# Nanobody mutations at a loop and helix of glycine cleavage system protein H

A small polar loop offers a binder little greasy surface to bury, while a helix that mixes leucines with lysine presents nonpolar and charged groups side by side. The site considered here, on glycine cleavage system protein H from an unclassified Thermoplasmata archaeon, combines both problems. All structures and binding outcomes below are computed, and none comes from an experiment.

Target sequence: MTIIEGYNFPEDLYYHKDHAWAKIESDGNIRAGINDFYLKSADEITYIDLPFEDDEVIQGETCARIQSSKWIGKFVSPISGVIIKANLDLELNSTILNKSPYDKGWIIIIKPSNLKQELKNLFKVDNLRPWLKKEIEKAEKNKK

Starting nanobody: EVQLVESGGGLVQAGGSLRLSCVASGIILDTLFMAWYRQPPGNERDWVATIWEGKLYYADSVKGRFTVSRDNAKNTLYLQMNSLEPEDTATYYCWDLFNQIWGQGTLVTVSS

A model of the two together, with the target as the first chain:
């Protein structure tokens, strides 16, 4: 557990600027979900529109819509490839996203197609702080 | 050009051992995510073992029996397979995640 600006960002993950995380699994597939900051900002997630197995995804493009008590949001894929699994538990209980964003709250597993190049577009914990500070500032401005 | 070439497969009795080799050319294996997969006859490829950032990972079905290792001087990845069972019969492939390169495979047949 690594706390940065008051939010949990595990060290073993890669982070997309649109708030997706990516984990390289031991078999080389990519597990993905939504980071702690986004989910705390959204409050309770009430619905997620999961993508289907065999769907193609592209880094940074929306592949699921989410609804919270406050907003309608999005989940972007952090990595390009083919979806090999979607977390059907989230259809039964979307609040798993809030309670366990990095463990039980995974959304998709991806068979990557361009991983080497696309990792260069992602943050790690040692370089994400400037980006996170800007995201926090945006959120504070929206409160007025 | 990156190439991966497996060798060391063959016929072995149940309970026996084999060591598979994967020799890389065009790339240095040192820090890469390298894995072994296997494809049983008539089935899909299954993950077997991985070496990544100094850590070793194994599928439950081979844990305790198989060992992955790397010899950087020879640019070679190894899979030591002990206590072989007929269910281990498959074509074994090595794989480089980042370059998306597969070897051609080496057949292992375990007879009862």
């Amino acid at each position: 557990m690594t706390i940065i600006e008051g939010y949990n960002f595990p060290e073993d993950l890669y982070y997309h600027k649109d708030h997706a995380w990516a984990k390289i699994e031991s078999d080389g597939n990519i597990r993905a979900g939504i980071n702690d900051f986004y989910l705390k900002s959204a409050d309770e997630i009430t619905y997620i529109d999961l993508p289907f197995e065999d769907d193609e995804v592209i880094q940074g493009e929306t592949c699921a819509r989410i609804q919270s008590s406050k907003w309608i949001g999005k989940f972007v894929s952090p990595i390009s490839g083919v979806i090999i699994k979607a977390n059907l538990d989230l259809e039964l209980n979307s609040t798993i996203l809030n309670k366990s964003p990095y463990d039980k709250g995974w959304i998709i597993i991806i068979k990557p197609s361009n991983l080497k190049q696309e990792l260069k577009n992602l943050f790690k914990v040692d370089n994400l702080r400037p980006w996170l500070k800007k995201e926090i500032e945006k959120a504070e401005k929206n409160k007025k | 050009e990156v190439q991966l070439v497996e060798s060391g497969g063959g016929l072995v009795q149940a309970g026996g051992s084999l060591r598979l080799s994967c020799v890389a050319s065009g790339i240095i294996l040192d820090t890469l995510f390298m894995a072994w997969y296997r494809q049983p006859p008539g089935n899909e490829r299954d993950w077997v073992a991985t070496i990544w950032e100094g850590k070793l990972y194994y599928a439950d079905s081979v844990k305790g029996r198989f060992t992955v290792s790397r010899d950087n001087a020879k640019n070679t990845l190894y899979l030591q397979m002990n206590s072989l069972e007929p269910e281990d019969t498959a074509t074994y492939y090595c794989w480089d995640l980042f370059n998306q390169i597969w070897g051609q495979g080496t057949l292992v047949t375990v007879s009862s």

Residues are numbered sequentially along each chain, without an antibody numbering scheme. At the start, binder Y37, W47 and T50 hydrogen-bond to the backbone of the target's S26–D27 loop. Binder F33, Y57 and W95 lie against this loop or its flanking strands, and L97 and F98 reach the helix carrying target L115, K116 and L119. Each design is compared with the baseline, the best design up to that point.

## 1. N99E and Q100I

This CDR3 pair is computed to be strongly unfavorable. In the baseline, N99 only grazes target K116, and Q100 only grazes target P112. The variant has no reliable binding pose, and the loss cannot be assigned to either mutation alone.

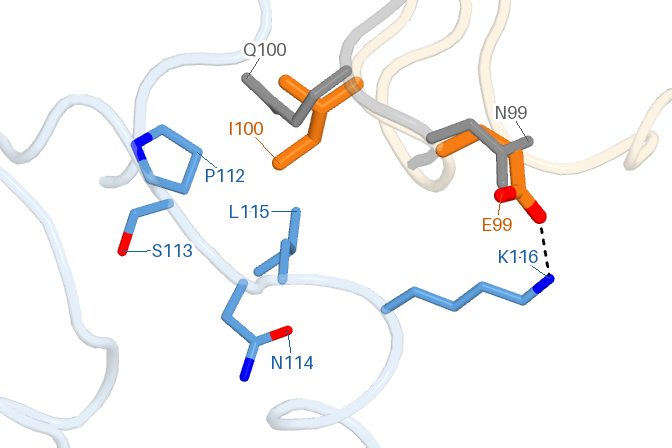
N99E and Q100I near target P112 and K116, with old side chains in gray, new ones in orange and target residues in blue. The close-ups each come from a single predicted structure, whose polar contacts are dashed; a bond that most other predictions lack is treated as absent in the text.

## 2. F98M

With F98M in CDR3, predicted affinity is higher. Methionine lies against target L115, K116 and L119, just as phenylalanine does. The contacts do not explain the gain, though a flexible nonpolar chain may follow the helix surface better than a rigid ring. M98 enters the baseline.

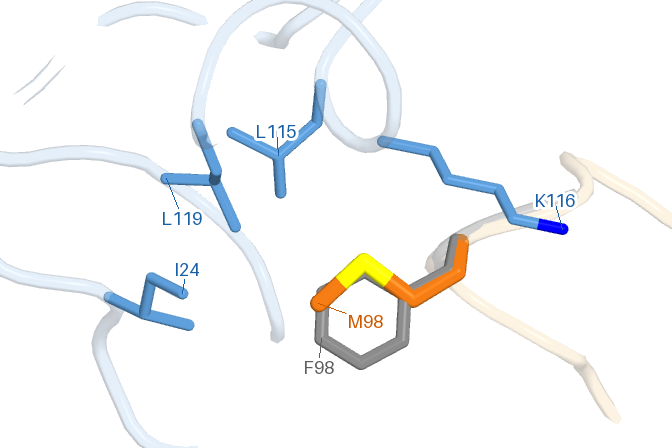
F98M beside target L115, K116 and L119.

## 3. F33Y

F33Y, in CDR1, is predicted to bind much more weakly. F33 rests against target I24, S26, D27 and G28, and with tyrosine no dependable pose emerges. The added hydroxyl may lack room or a hydrogen-bond partner there.

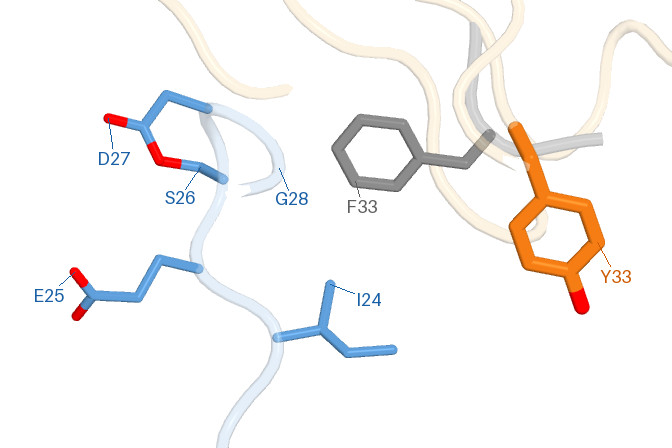
F33Y, placed on the baseline pose, with target I24 through G28.

## 4. N99D

The N99D design ranks higher. Where asparagine only brushes target K116, aspartate forms a salt bridge with it. The two side chains are nearly the same size, so the new charge pairing is the likely source of the gain. D99 is carried forward with M98.

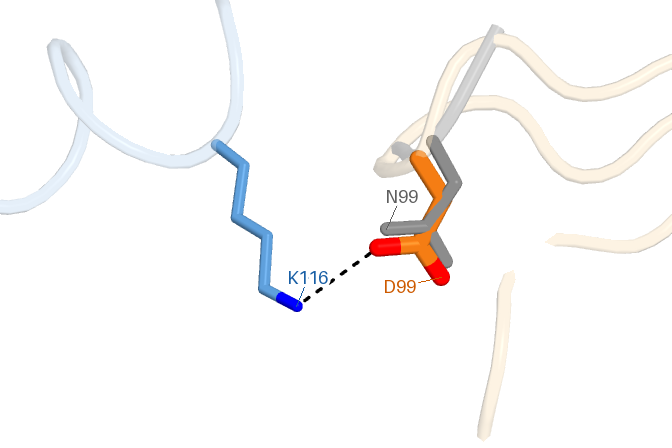
N99D beside target K116.

## 5. L97A

Predicted affinity is much lower with L97A. This CDR3 leucine touches both target G28, next to the loop, and L115 in the helix. Alanine is probably too short to span them, and the complex no longer has a well-defined pose.

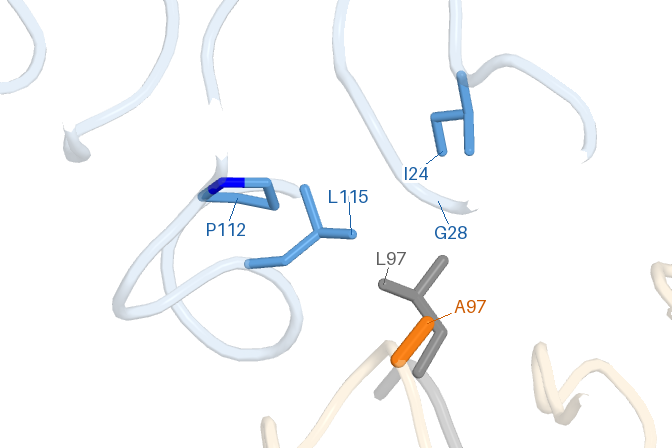
L97A among target I24, G28, P112 and L115.

## 6. F33S

F33S ranks far below the baseline. A small polar side chain replaces the ring that covers target I24 and the loop, and no trustworthy pose results. Lost nonpolar packing is a plausible cause.

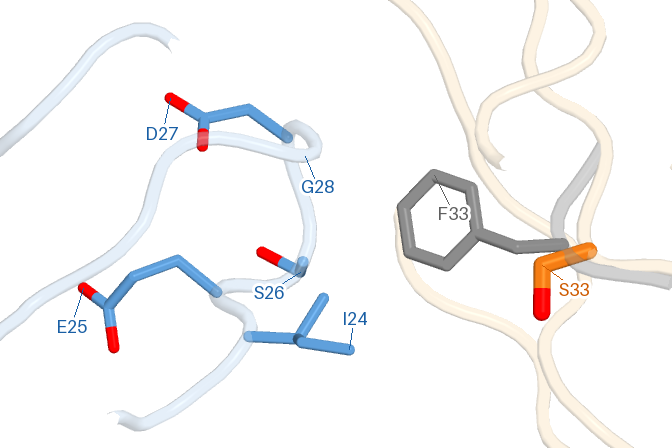
F33S, placed on the baseline pose, with target I24 through G28.

## 7. F33A

F33A is computed to be highly unfavorable, with no settled pose. Alanine adds no polar group, yet fares poorly like serine. This suggests that the loop needs the bulk of the ring, and that being nonpolar is insufficient.

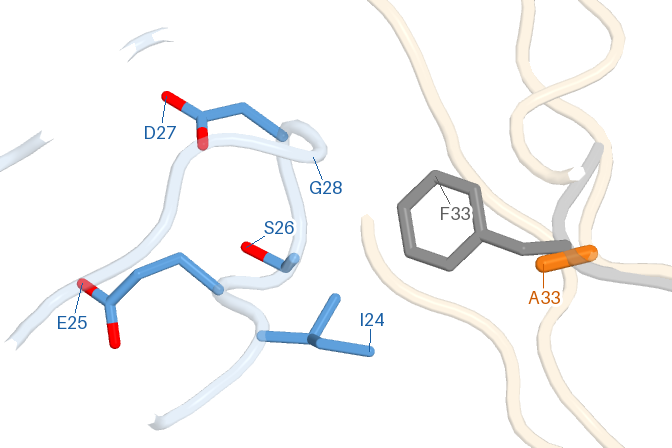
F33A, placed on the baseline pose, with target I24 through G28.

## 8. F33Q and Y57L

Together, F33Q and Y57L are predicted to bind far more weakly. The pair removes the F33 ring from the loop and the CDR2 ring of Y57 from target S26, leaving the pose uncertain. The result fits the other changes at position 33, but neither mutation is isolated.

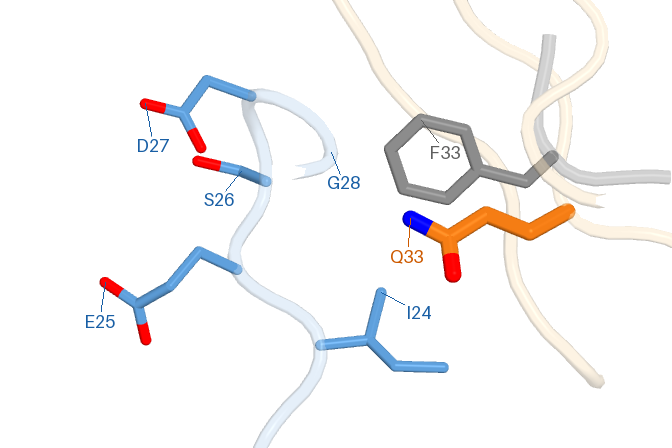
F33Q with target I24 through G28.

## 9. T50H

T50H, in CDR2, ranks much lower. Threonine hydrogen-bonds to the backbone of target S26, whereas the histidine variant finds no reliable pose. Histidine can also form hydrogen bonds, but its larger ring probably cannot do so from the same close position.

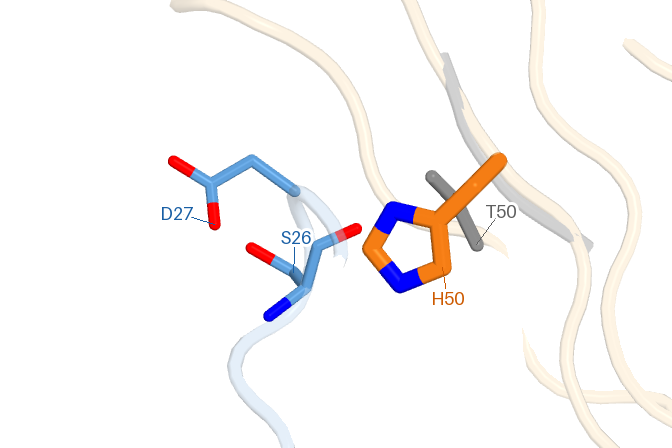
T50H, placed on the baseline pose, with target S26 and D27.

## 10. L97G

With L97G, predicted affinity is far lower. Glycine leaves no side chain to meet target G28 and L115, and the binder cannot be placed with confidence. As with alanine, lost packing is the simplest explanation, perhaps compounded here by a looser CDR3 backbone.

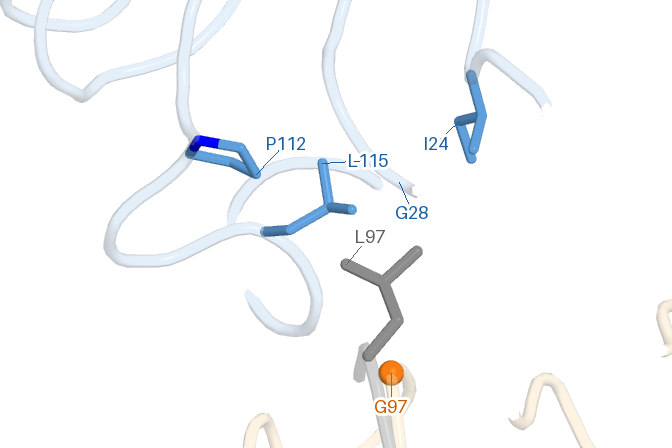
L97G, placed on the baseline pose, among target I24, G28, P112 and L115.

## 11. Y57F

Y57F is computed to be favorable. Both rings lie against target S26, and the tyrosine hydroxyl makes no evident hydrogen bond to the target. Removing it may spare the cost of stripping away its water, although the contacts themselves show no difference. F57 joins M98 and D99 in the baseline.

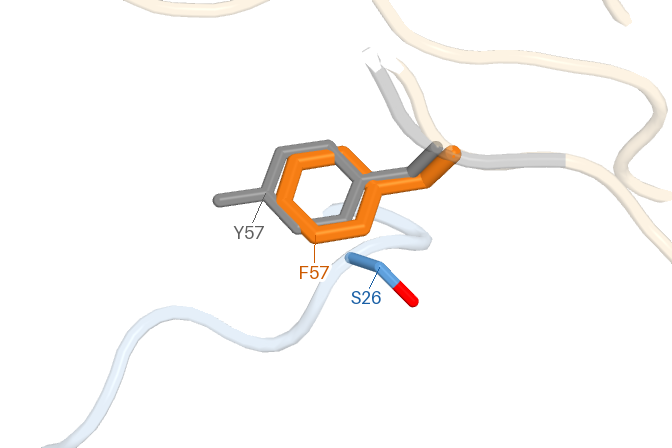
Y57F beside target S26.

## 12. D99N

Reverting with D99N gives a design predicted to bind much more weakly. Asparagine hydrogen-bonds to target K116 in this model, but the salt bridge is gone. Read alongside design 4, this indicates that the negative charge matters and that a neutral hydrogen bond is a poor substitute.

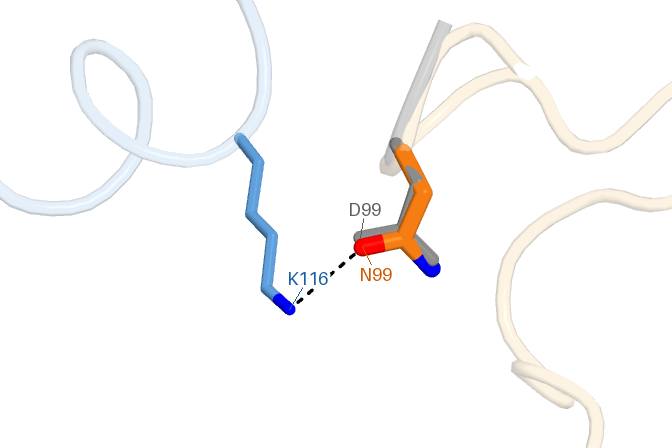
D99N beside target K116.

## 13. W52F and F57L

This CDR2 pair ranks far lower. In the baseline, W52 leans on target I24 and F57 on target S26, and shrinking both leaves no credible pose. Reduced aromatic coverage may be responsible. Leucine at position 57 appears here and in design 8 only with another mutation, so its own effect is unknown.

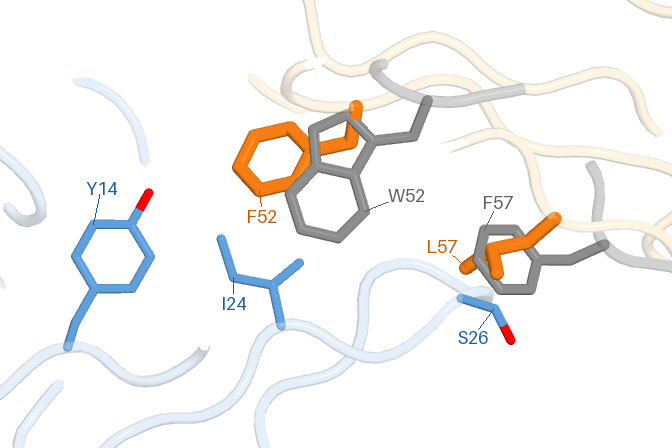
W52F and F57L with target Y14, I24 and S26.

## 14. F57H

Predicted affinity is lower with F57H. Histidine keeps the packing against target S26 and adds a hydrogen bond to it. That bond may not repay the cost of partly burying a more polar ring, so the baseline keeps F57.

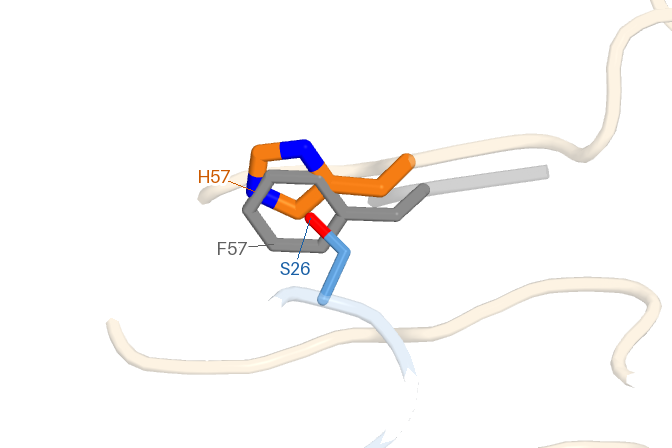
F57H beside target S26.

## 15. F33K

F33K is computed to be very unfavorable. Although target E25 and D27 are acidic and nearby, the lysine variant has no dependable pose. A flexible, charged chain apparently cannot replace the flat nonpolar face that F33 presents to target I24 and the loop.

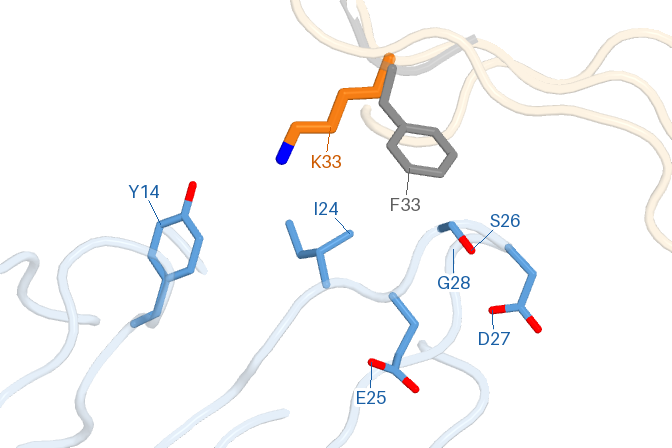
F33K, placed on the baseline pose, with target Y14 and I24 through G28.

## 16. L32S and M34I

The design with L32S and M34I is predicted to bind more tightly. Neither CDR1 position makes a lasting contact with the target before or after, so the contacts offer no explanation. The two flank F33 and might influence how it is presented, but their contributions cannot be separated. Both enter the baseline.

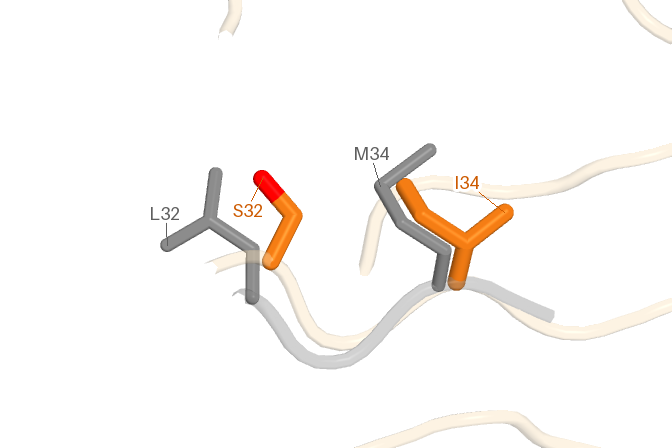
L32S and M34I, with no target residue close enough to be drawn.

## 17. T50P

Predicted affinity is much lower with T50P, and the pose becomes unreliable. Proline lacks the hydroxyl that threonine can offer the backbone of target S26, and it may distort the binder's strand. Together with T50H, this points to a need for a small hydrogen-bonding side chain.

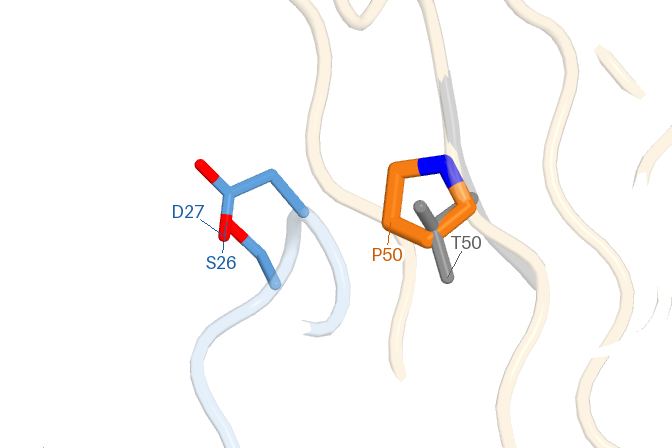
T50P, placed on the baseline pose, with target S26 and D27.

## 18. F57H

On the baseline that now includes S32 and I34, F57H ranks about the same. Histidine again packs against target S26 and hydrogen-bonds to it. The penalty in design 14 is therefore uncertain or dependent on context, but neither comparison shows a gain from the extra bond. F57 stays.

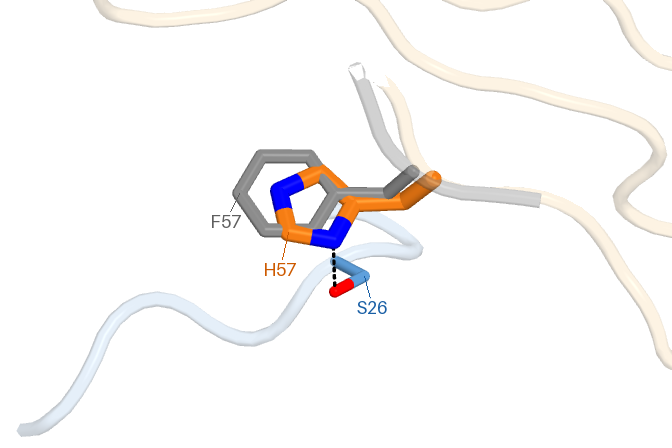
F57H beside target S26.

## The best design and what the site favors

The best design is design 16, which carries L32S, M34I, Y57F, F98M and N99D. It ranks far above the starting nanobody, and its interface is predicted with confidence.

Final sequence: EVQLVESGGGLVQAGGSLRLSCVASGIILDTSFIAWYRQPPGNERDWVATIWEGKLFYADSVKGRFTVSRDNAKNTLYLQMNSLEPEDTATYYCWDLMDQIWGQGTLVTVSS

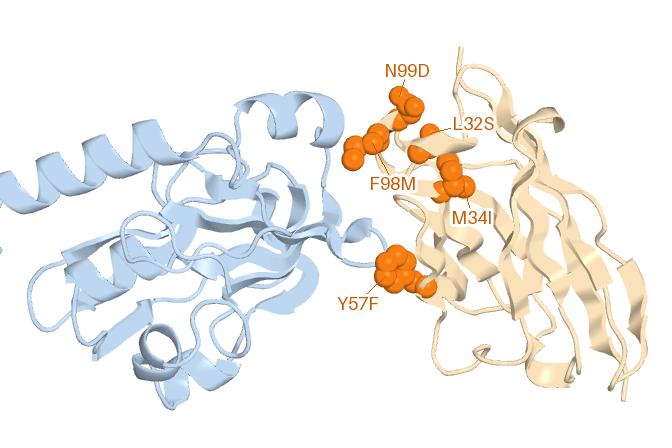
The final complex, with the target in pale blue, the binder in pale orange and side chains that differ from the start as orange spheres.

At the target's loop, the predictions favor nonpolar rings combined with hydrogen bonds to the backbone. Binder position 33 prefers phenylalanine over every replacement tried, and position 50 prefers threonine, bonded to target S26. At position 57, phenylalanine ranks above tyrosine and at least level with histidine. Binder Y37, W47, W52 and W95 complete this surface, though none is mutated on its own.

At the helix, the predictions favor leucine at binder position 97 to link target G28 and L115, methionine at 98 against L115, K116 and L119, and aspartate at 99 to pair with K116. Away from the interface, S32 and I34 are favored as a pair.

The changes to avoid, according to these models, are shrinking F33 or L97, adding a hydroxyl or charge at position 33, placing a bulky ring or proline at 50, and neutralizing D99.